# Minibinder variants against a DUF1292 domain-containing protein

The target is a DUF1292 domain-containing protein from Eubacteriales.

Target sequence: MLLREFVIDSHVIRLSEIDNNFVAEVANNDGEKLLYREFSDYEPIKDSFNQIIEEYEAEKIGIDRVLEILENTKS

Starting binder sequence: NNGYAVFGDNPERREEEIDGYRVVILAQRDPVGPDEVLAVANIRDRRDPSRAFFPMVEARSIEEGFELARAKARRRIAREEARRAAQ

A model of the two together, with the target as the first chain:
């Protein structure tokens, strides 16, 4: 089940729920997956997605920062 | 800039124009977490489509979500208009 999706710098950033796990994915414009992570808890990854949106709104984010935030999210 | 945001598979949707910006507000009750509503305002400047924003809010109801997201969109538009005037 898709929970959130947004596009930054032509990259698709997606959060889904699959079999009671939470899956974060980043794909580039060619569809190549740059990140795939699974989480058992919703709140850490929800907070990271919220942070990405806040930083995007402040015009402080590019794809390298998105990947950093998602890679550092506690699973 | 091709920023946009979506929630889930079936969000509630409203569209309006604010000061020459296209604003599409999506609101959905969070299907997983606490009993809360997430709402996002997808804002596009019709004069410069490269300028797009998607401020987000948390609310206790769908209607509150639309109200808060619209208010945040108006603030974001005002900030963008101030930026344009300073150039």
């Amino acid at each position: 089940m898709l929970l959130r999706e947004f596009v930054i710098d032509s990259h698709v950033i997606r959060l889904s729920e699959i079999d009671n796990n939470f899956v974060a994915e980043v794909a580039n414009n060619d569809g190549e997956k740059l990140l795939y992570r699974e989480f058992s808890d919703y709140e850490p990854i929800k907070d990271s997605f919220n942070q990405i949106i806040e930083e995007y709104e402040a015009e402080k984010i590019g794809i390298d920062r998105v990947l950093e935030i998602l890679e550092n999210t506690k699973s | 800039n091709n920023g946009y945001a979506v929630f889930g598979d079936n969000p509630e949707r409203r569209e309006e124009e604010i000061d020459g910006y296209r604003v599409v507000i999506l609101a959905q009750r969070d299907p997983v977490g606490p009993d809360e509503v997430l709402a996002v305002a997808n804002i596009r400047d019709r004069r410069d489509p490269s300028r797009a924003f998607f401020p987000m809010v948390e609310a206790r109801s769908i209607e509150e979500g639309f109200e808060l997201a619209r208010a945040k969109a108006r603030r974001r538009i005002a900030r963008e208009e101030a930026r344009r005037a300073a150039q």

All structures and outcomes here are computed predictions, and none has been confirmed by experiment.

## Trial 1: A52->L

With A52->L in the binder, predicted affinity holds at about the level of the starting design, which is the first baseline. This strand 5 residue hydrogen-bonds to target Y56 through its backbone. Leucine keeps that bond and adds no contact, which probably explains why the larger side chain matters little. The baseline stays.

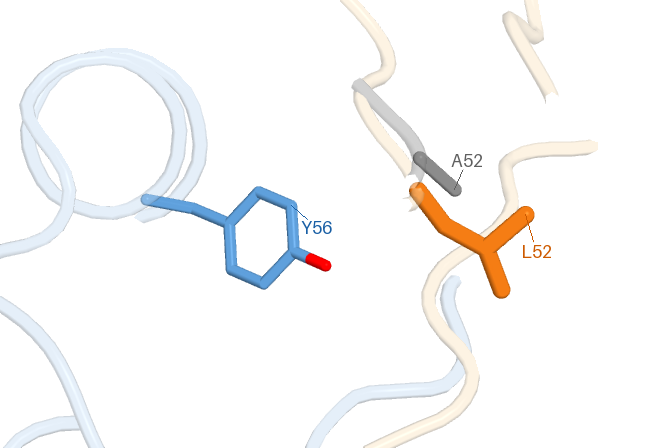
Binder A52->L beside target Y56, with the old side chain gray, the new one orange and target residues blue. Throughout, dashed lines are the polar contacts of just the one model drawn; the text goes by what most predictions agree on, which may be fewer bonds.

## Trial 2: Y4->F

Y4->F does essentially nothing to predicted binding. In strand 1, binder Y4 hydrogen-bonds to target E5, rests against target V7 and pairs with its backbone. Phenylalanine, lacking the hydroxyl, only grazes target E5 and F6. Binder V6 and G8 also lose contacts, but binder G3 takes over the backbone bond to target V7, perhaps compensating. Y4 is retained.

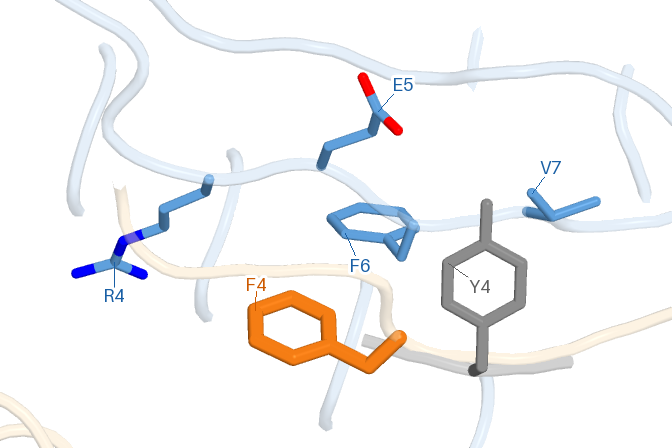
Binder Y4->F with target R4, E5, F6 and V7.

## Trial 3: Y4->W + P34->H + R76->P

The computed effect of Y4->W + P34->H + R76->P is a large reduction in binding. In the baseline, binder Y4 engages target E5 and V7, loop residue P34 brushes target E43 and K46, and R76 forms a salt bridge to target E59. The variant cannot be placed reliably on the target. Proline may disrupt helix 1, but no mutation can be blamed individually, and all are dropped.

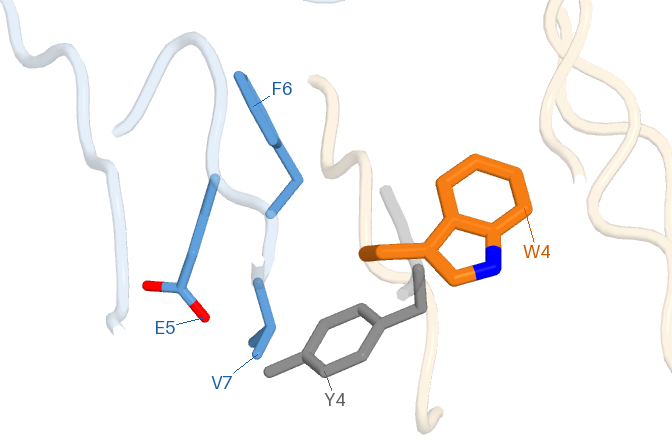
Binder Y4->W with target E5, F6 and V7.

## Trial 4: Y4->K

Y4->K counts as a loss for predicted binding. A flexible, positive side chain replaces the strand 1 tyrosine that lies against target V7 and hydrogen-bonds to target E5. The modelled complex is too uncertain to show what lysine does instead, so the cause remains open. The baseline is unchanged.

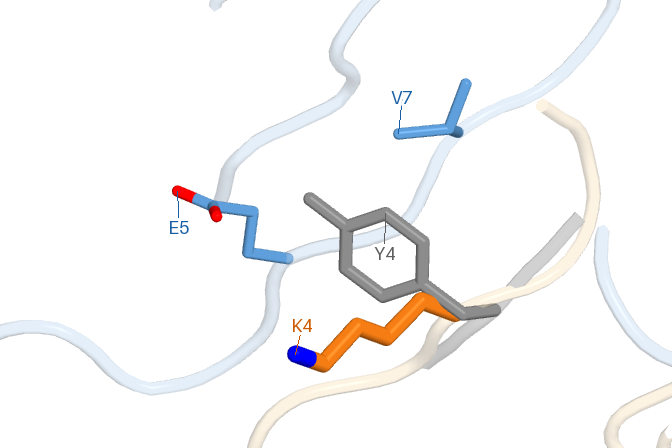
Binder Y4->K with target E5 and V7.

## Trial 5: F54->Y

The predicted binding change for F54->Y is a decrease. Binder F54, in strand 5, nestles among target F6, I8, I53 and Y56. The variant has no dependable placement, but a plausible inference is that this hydrophobic patch poorly accommodates a hydroxyl, which is costly to bury without a hydrogen-bond partner. F54 stays.

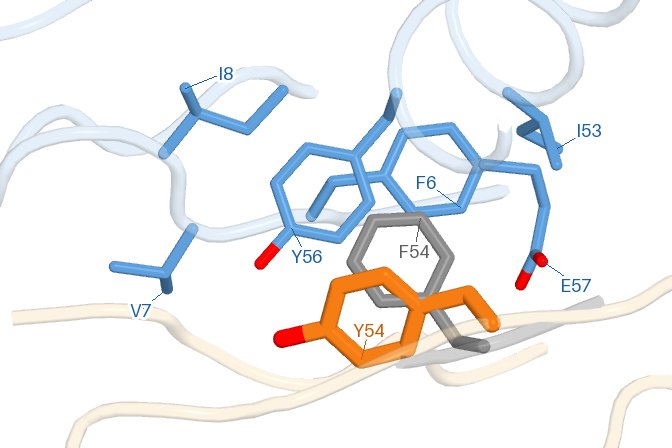
Binder F54->Y among target F6, V7, I8, I53, Y56 and E57.

## Trial 6: P55->V

Carrying P55->V, the binder is predicted to bind far more strongly. Both residues lie against target E57, but the surrounding contacts shift. Binder F54 gains a backbone hydrogen bond to target Y56 as A52 loses its own. Binder R51 gives up its salt bridge to target E59, and M56 its contact with target N50.

Valine suits a strand, whereas proline restricts the backbone and lacks an amide hydrogen, so strand 5 may now sit more favorably. This variant becomes the baseline.

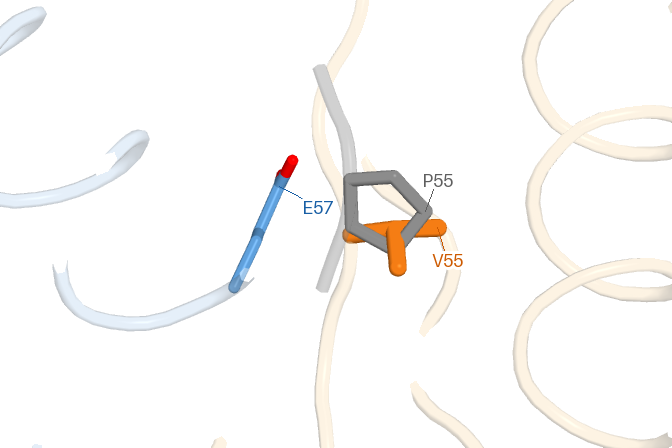
Binder P55->V beside target E57.

## Trial 7: N2->Q

When N2->Q goes into the binder, predicted affinity holds. Binder N2, in the N-terminal loop, only skims target V7, I8, D9 and Y56. Q2 forms a backbone-to-backbone hydrogen bond with target D9, but a bond so near a potentially mobile chain end may be worth little. The mutation is not kept.

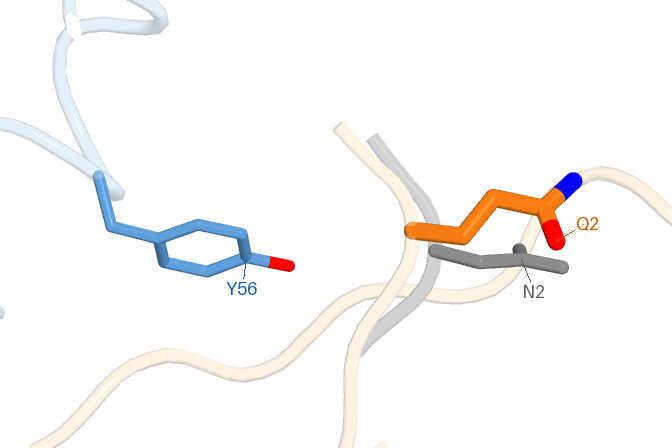
Binder N2->Q near target Y56.

## Trial 8: E36->D

Relative to the baseline, E36->D makes essentially no difference to modelled binding. This binder loop position forms a salt bridge with target K46 before and after, suggesting that either length of acidic side chain serves. E36 remains.

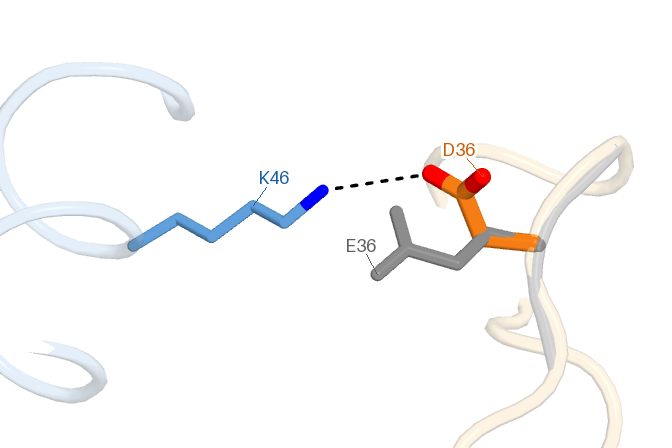
Binder E36->D beside target K46.

## Trial 9: R76->L

Judged against the baseline, R76->L reduces predicted binding. Binder R76, in helix 1, now has only marginal contact with target E59, and leucine makes no consistent target contact. Binder R79 gains packing and R83 a salt bridge with target E59, so the contacts alone do not explain the decline. Losing a positive charge near an acidic surface may contribute. R76 is retained.

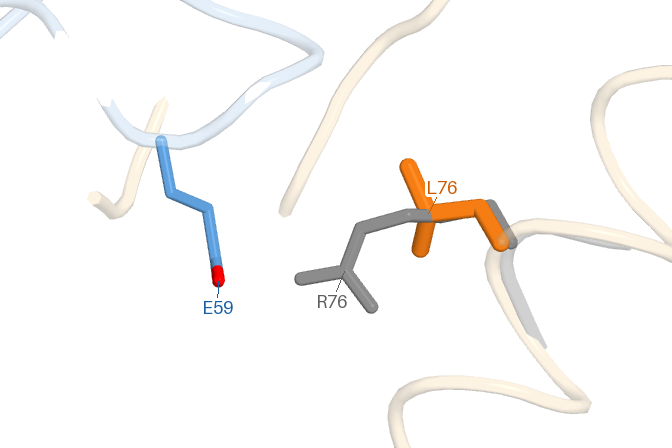
Binder R76->L near target E59.

## Trial 10: N1->T

N1->T comes out neutral for predicted binding. Binder N1 leans on target Y56, bonds to it through the main chain and hydrogen-bonds to the backbone of target I61. Threonine merely brushes target D9, and binder A5 loses its packing against target F6. These contacts appear dispensable in this setting. The baseline stands.

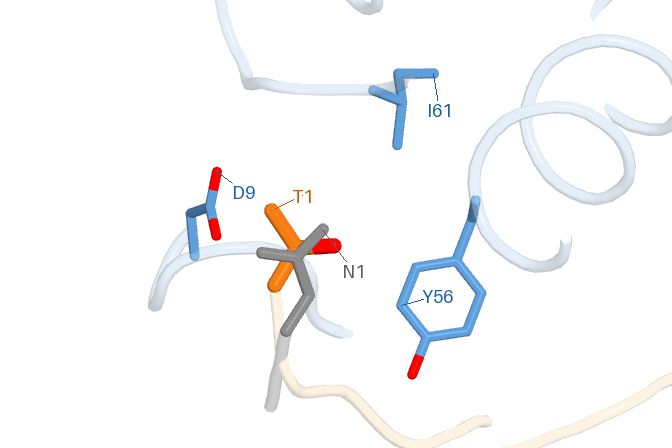
Binder N1->T with target D9, Y56 and I61.

## Trial 11: A5->T + V6->R + K72->H

For A5->T + V6->R + K72->H, the computed change in binding is a large decrease. In baseline strand 1, A5 sits against target F6, while V6 contacts target E5 and pairs with its backbone. Binder K72, in helix 1, forms a salt bridge to target E57.

No trustworthy arrangement emerges for the variant. Disturbed strand pairing and loss of the salt bridge are both plausible, but the trial cannot separate them. The set is discarded.

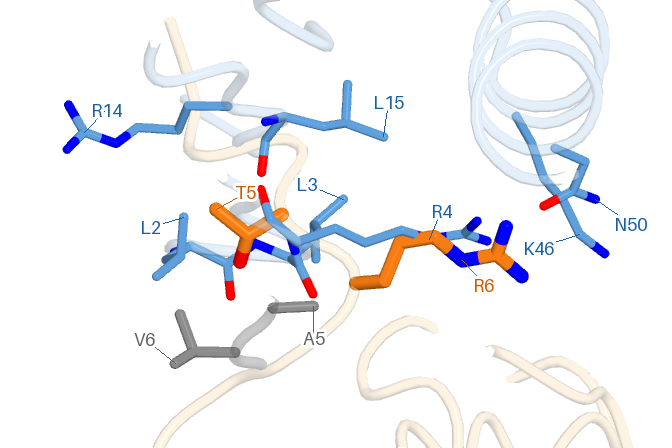
Binder V6->R and A5->T, laid onto the earlier design's pose, with target L2, L3, R4, R14, L15, K46 and N50.

## Trial 12: F7->I

With F7->I, the binder is expected to bind about as strongly as the baseline. In strand 1, F7 lightly touches target L2 and L3, while isoleucine grazes only L3. Binder N2 gains a hydrogen bond to the backbone of target S10 and binder D30 loses packing against target Y42, changes that may offset each other. The mutation is not adopted.

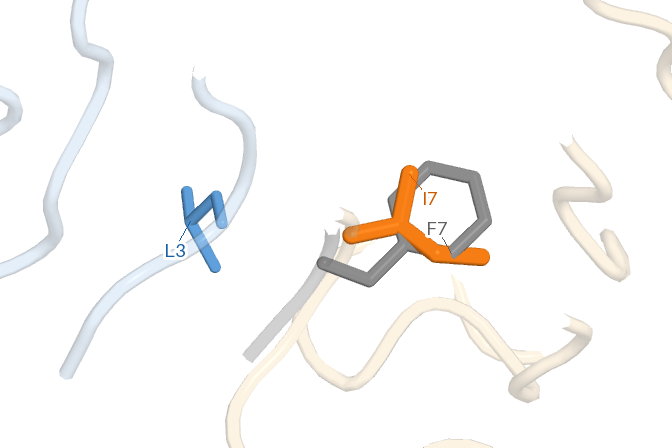
Binder F7->I beside target L3.

## Trial 13: R76->H

When R76->H enters the binder, predicted affinity falls. Arginine's faint contact with target E59 disappears, and histidine finds no lasting partner on the target. Histidine is shorter and mostly uncharged, so this result and R76->L both fit a preference for a long, positive side chain here. The baseline keeps R76.

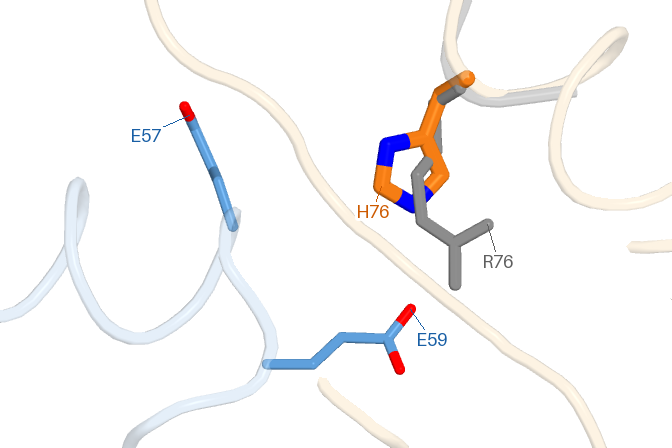
Binder R76->H with target E57 and E59.

## Trial 14: N2->G + V32->I + M56->S

N2->G + V32->I + M56->S leaves predicted binding essentially unchanged. Binder G2 loses asparagine's light contacts, while loop residue I32 fits against target L3, F22 and Y42 as valine does. In strand 5, S56 gives up methionine's packing against target I53, keeps the backbone bond to target E57 and adds further hydrogen bonding to it.

Elsewhere, gains include a salt bridge from binder R76 to target E59, and losses include the hydrogen bond from binder E58 to target N50. Opposing effects may cancel. None of the mutations is kept.

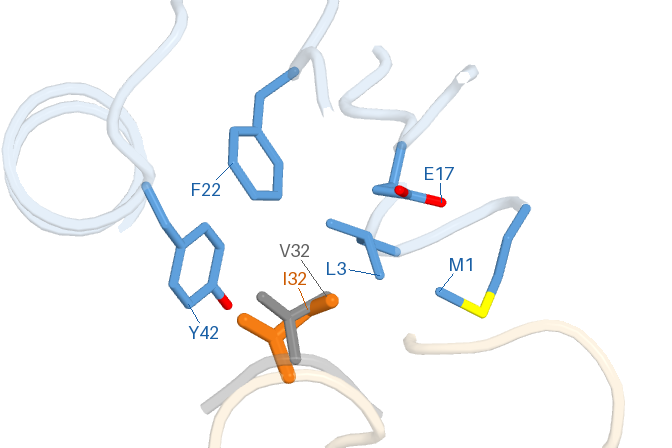
Binder V32->I with target M1, L3, E17, F22 and Y42.

## Trial 15: F7->L

The effect of F7->L on predicted binding is an improvement. Leucine keeps the light contacts with target L2 and L3 and also brushes target R4, while binder F54 gains packing against target I8. The benefit may be indirect: leucine is smaller than phenylalanine and branches farther from the backbone than isoleucine, which could help neighboring residues settle. F7->L joins P55->V in the baseline.

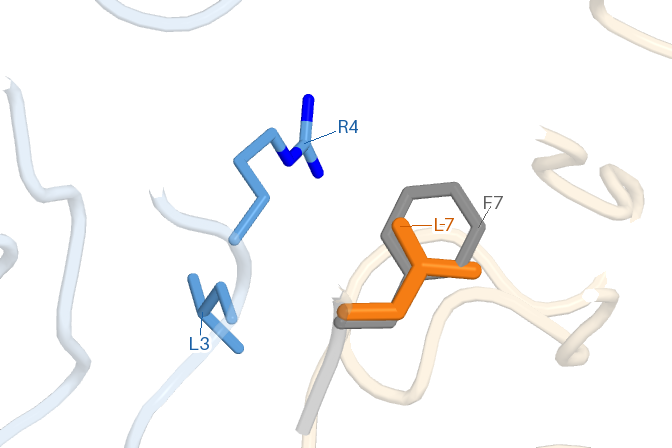
Binder F7->L with target L3 and R4.

## Trial 16: G8->A + D30->E + P31->M

G8->A + D30->E + P31->M is a setback for predicted binding. All lie in binder loops. A8 loses glycine's backbone pairing with target L3. E30 keeps the salt bridge to target R4 and the hydrogen bond to target Y42, but no longer rests against that tyrosine. M31 only skims target M1, whereas proline sits against target M1 and L3.

Binder F54 also loses target I8, although R79 gains packing against target E59. Glycine and proline may support the loop shapes, but neither is tested alone. The baseline stays.

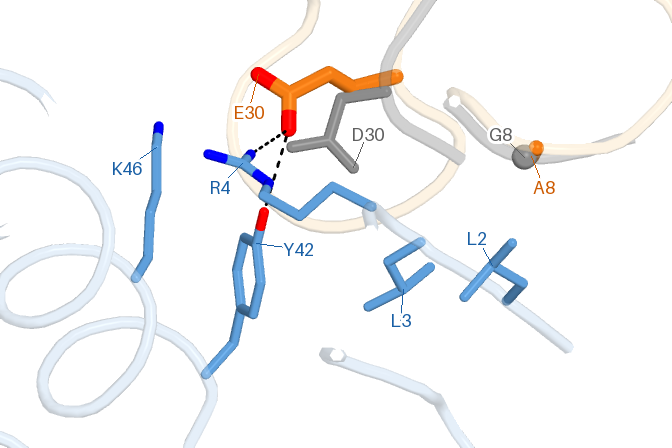
Binder D30->E and G8->A with target L2, L3, R4, Y42 and K46.

## Trial 17: N2->R + Y4->R + E58->W

The predicted binding change for N2->R + Y4->R + E58->W is an increase. Binder R2 loses a backbone bond to target D9 and only grazes target V7. Binder R4 preserves tyrosine's backbone pairing and packing with target V7. In strand 5, W58 still hydrogen-bonds to target N50 and now also lies against target R4, K46 and N50.

Binder N1 gains contacts with target D9 and S10, and M56 with target N50. Binder V6 loses packing against target E5, and D30 its salt bridge to target R4. Tryptophan's broad ring suits the long side chains of arginine and lysine and may contribute, though no variant isolates it. All three mutations are carried forward.

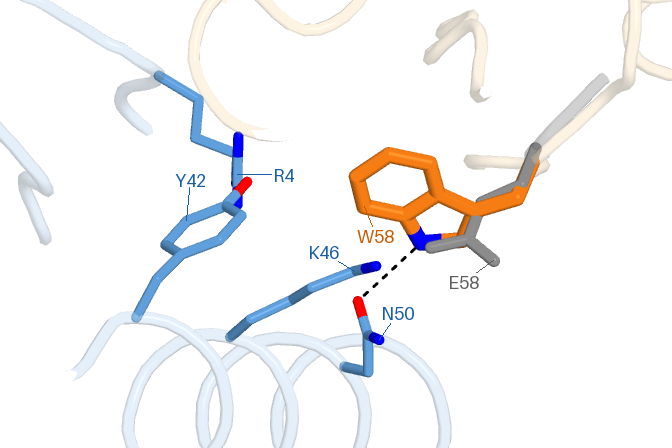
Binder E58->W with target R4, Y42, K46 and N50.

## The resulting design

The best design overall carries N2->R + Y4->R + F7->L + P55->V + E58->W. It is predicted to bind far better than the start, with a confidently modelled interface.

Final binder sequence: NRGRAVLGDNPERREEEIDGYRVVILAQRDPVGPDEVLAVANIRDRRDPSRAFFVMVWARSIEEGFELARAKARRRIAREEARRAAQ

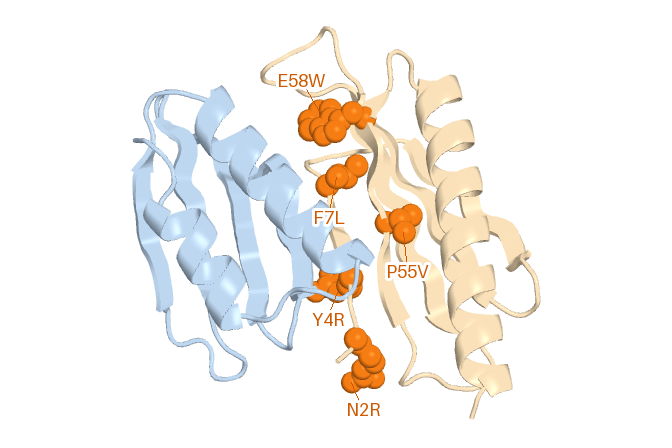
The whole final complex, with the target pale blue, the binder pale orange and side chains that differ from the start as orange spheres.

## What this target wants from a binder

The predictions favor backbone pairing along the target's first strand, with binder positions 4, 6 and 8 meeting target V7, E5 and L3. Position 4 accepts tyrosine or phenylalanine, and arginine in combination, yet lysine alone fares worse, so charge gives no simple rule. At binder position 7, leucine outperforms phenylalanine and isoleucine.

In binder strand 5, they favor phenylalanine at 54 for the hydrophobic patch of target F6, I8, I53 and Y56, and strand-friendly valine at 55. Binder M56 and W58 extend the packing toward target N50 and K46, though their separate contributions are unknown.

The favored design also places a branched hydrophobic residue at 32 against target L3, F22 and Y42, a hydrogen-bonding aspartate at 30 beside target Y42, and an acid at 36 opposite target K46. Binder K72, R76 and R79 supply positive charge near target E57 and E59.

The predictions argue against tyrosine at binder position 54, proline at 55, and leucine or histidine at 76. Proline in helix 1 and changes to binder A5, V6, G8, D30, P31 or K72 warrant caution, although that evidence comes only from combined mutations.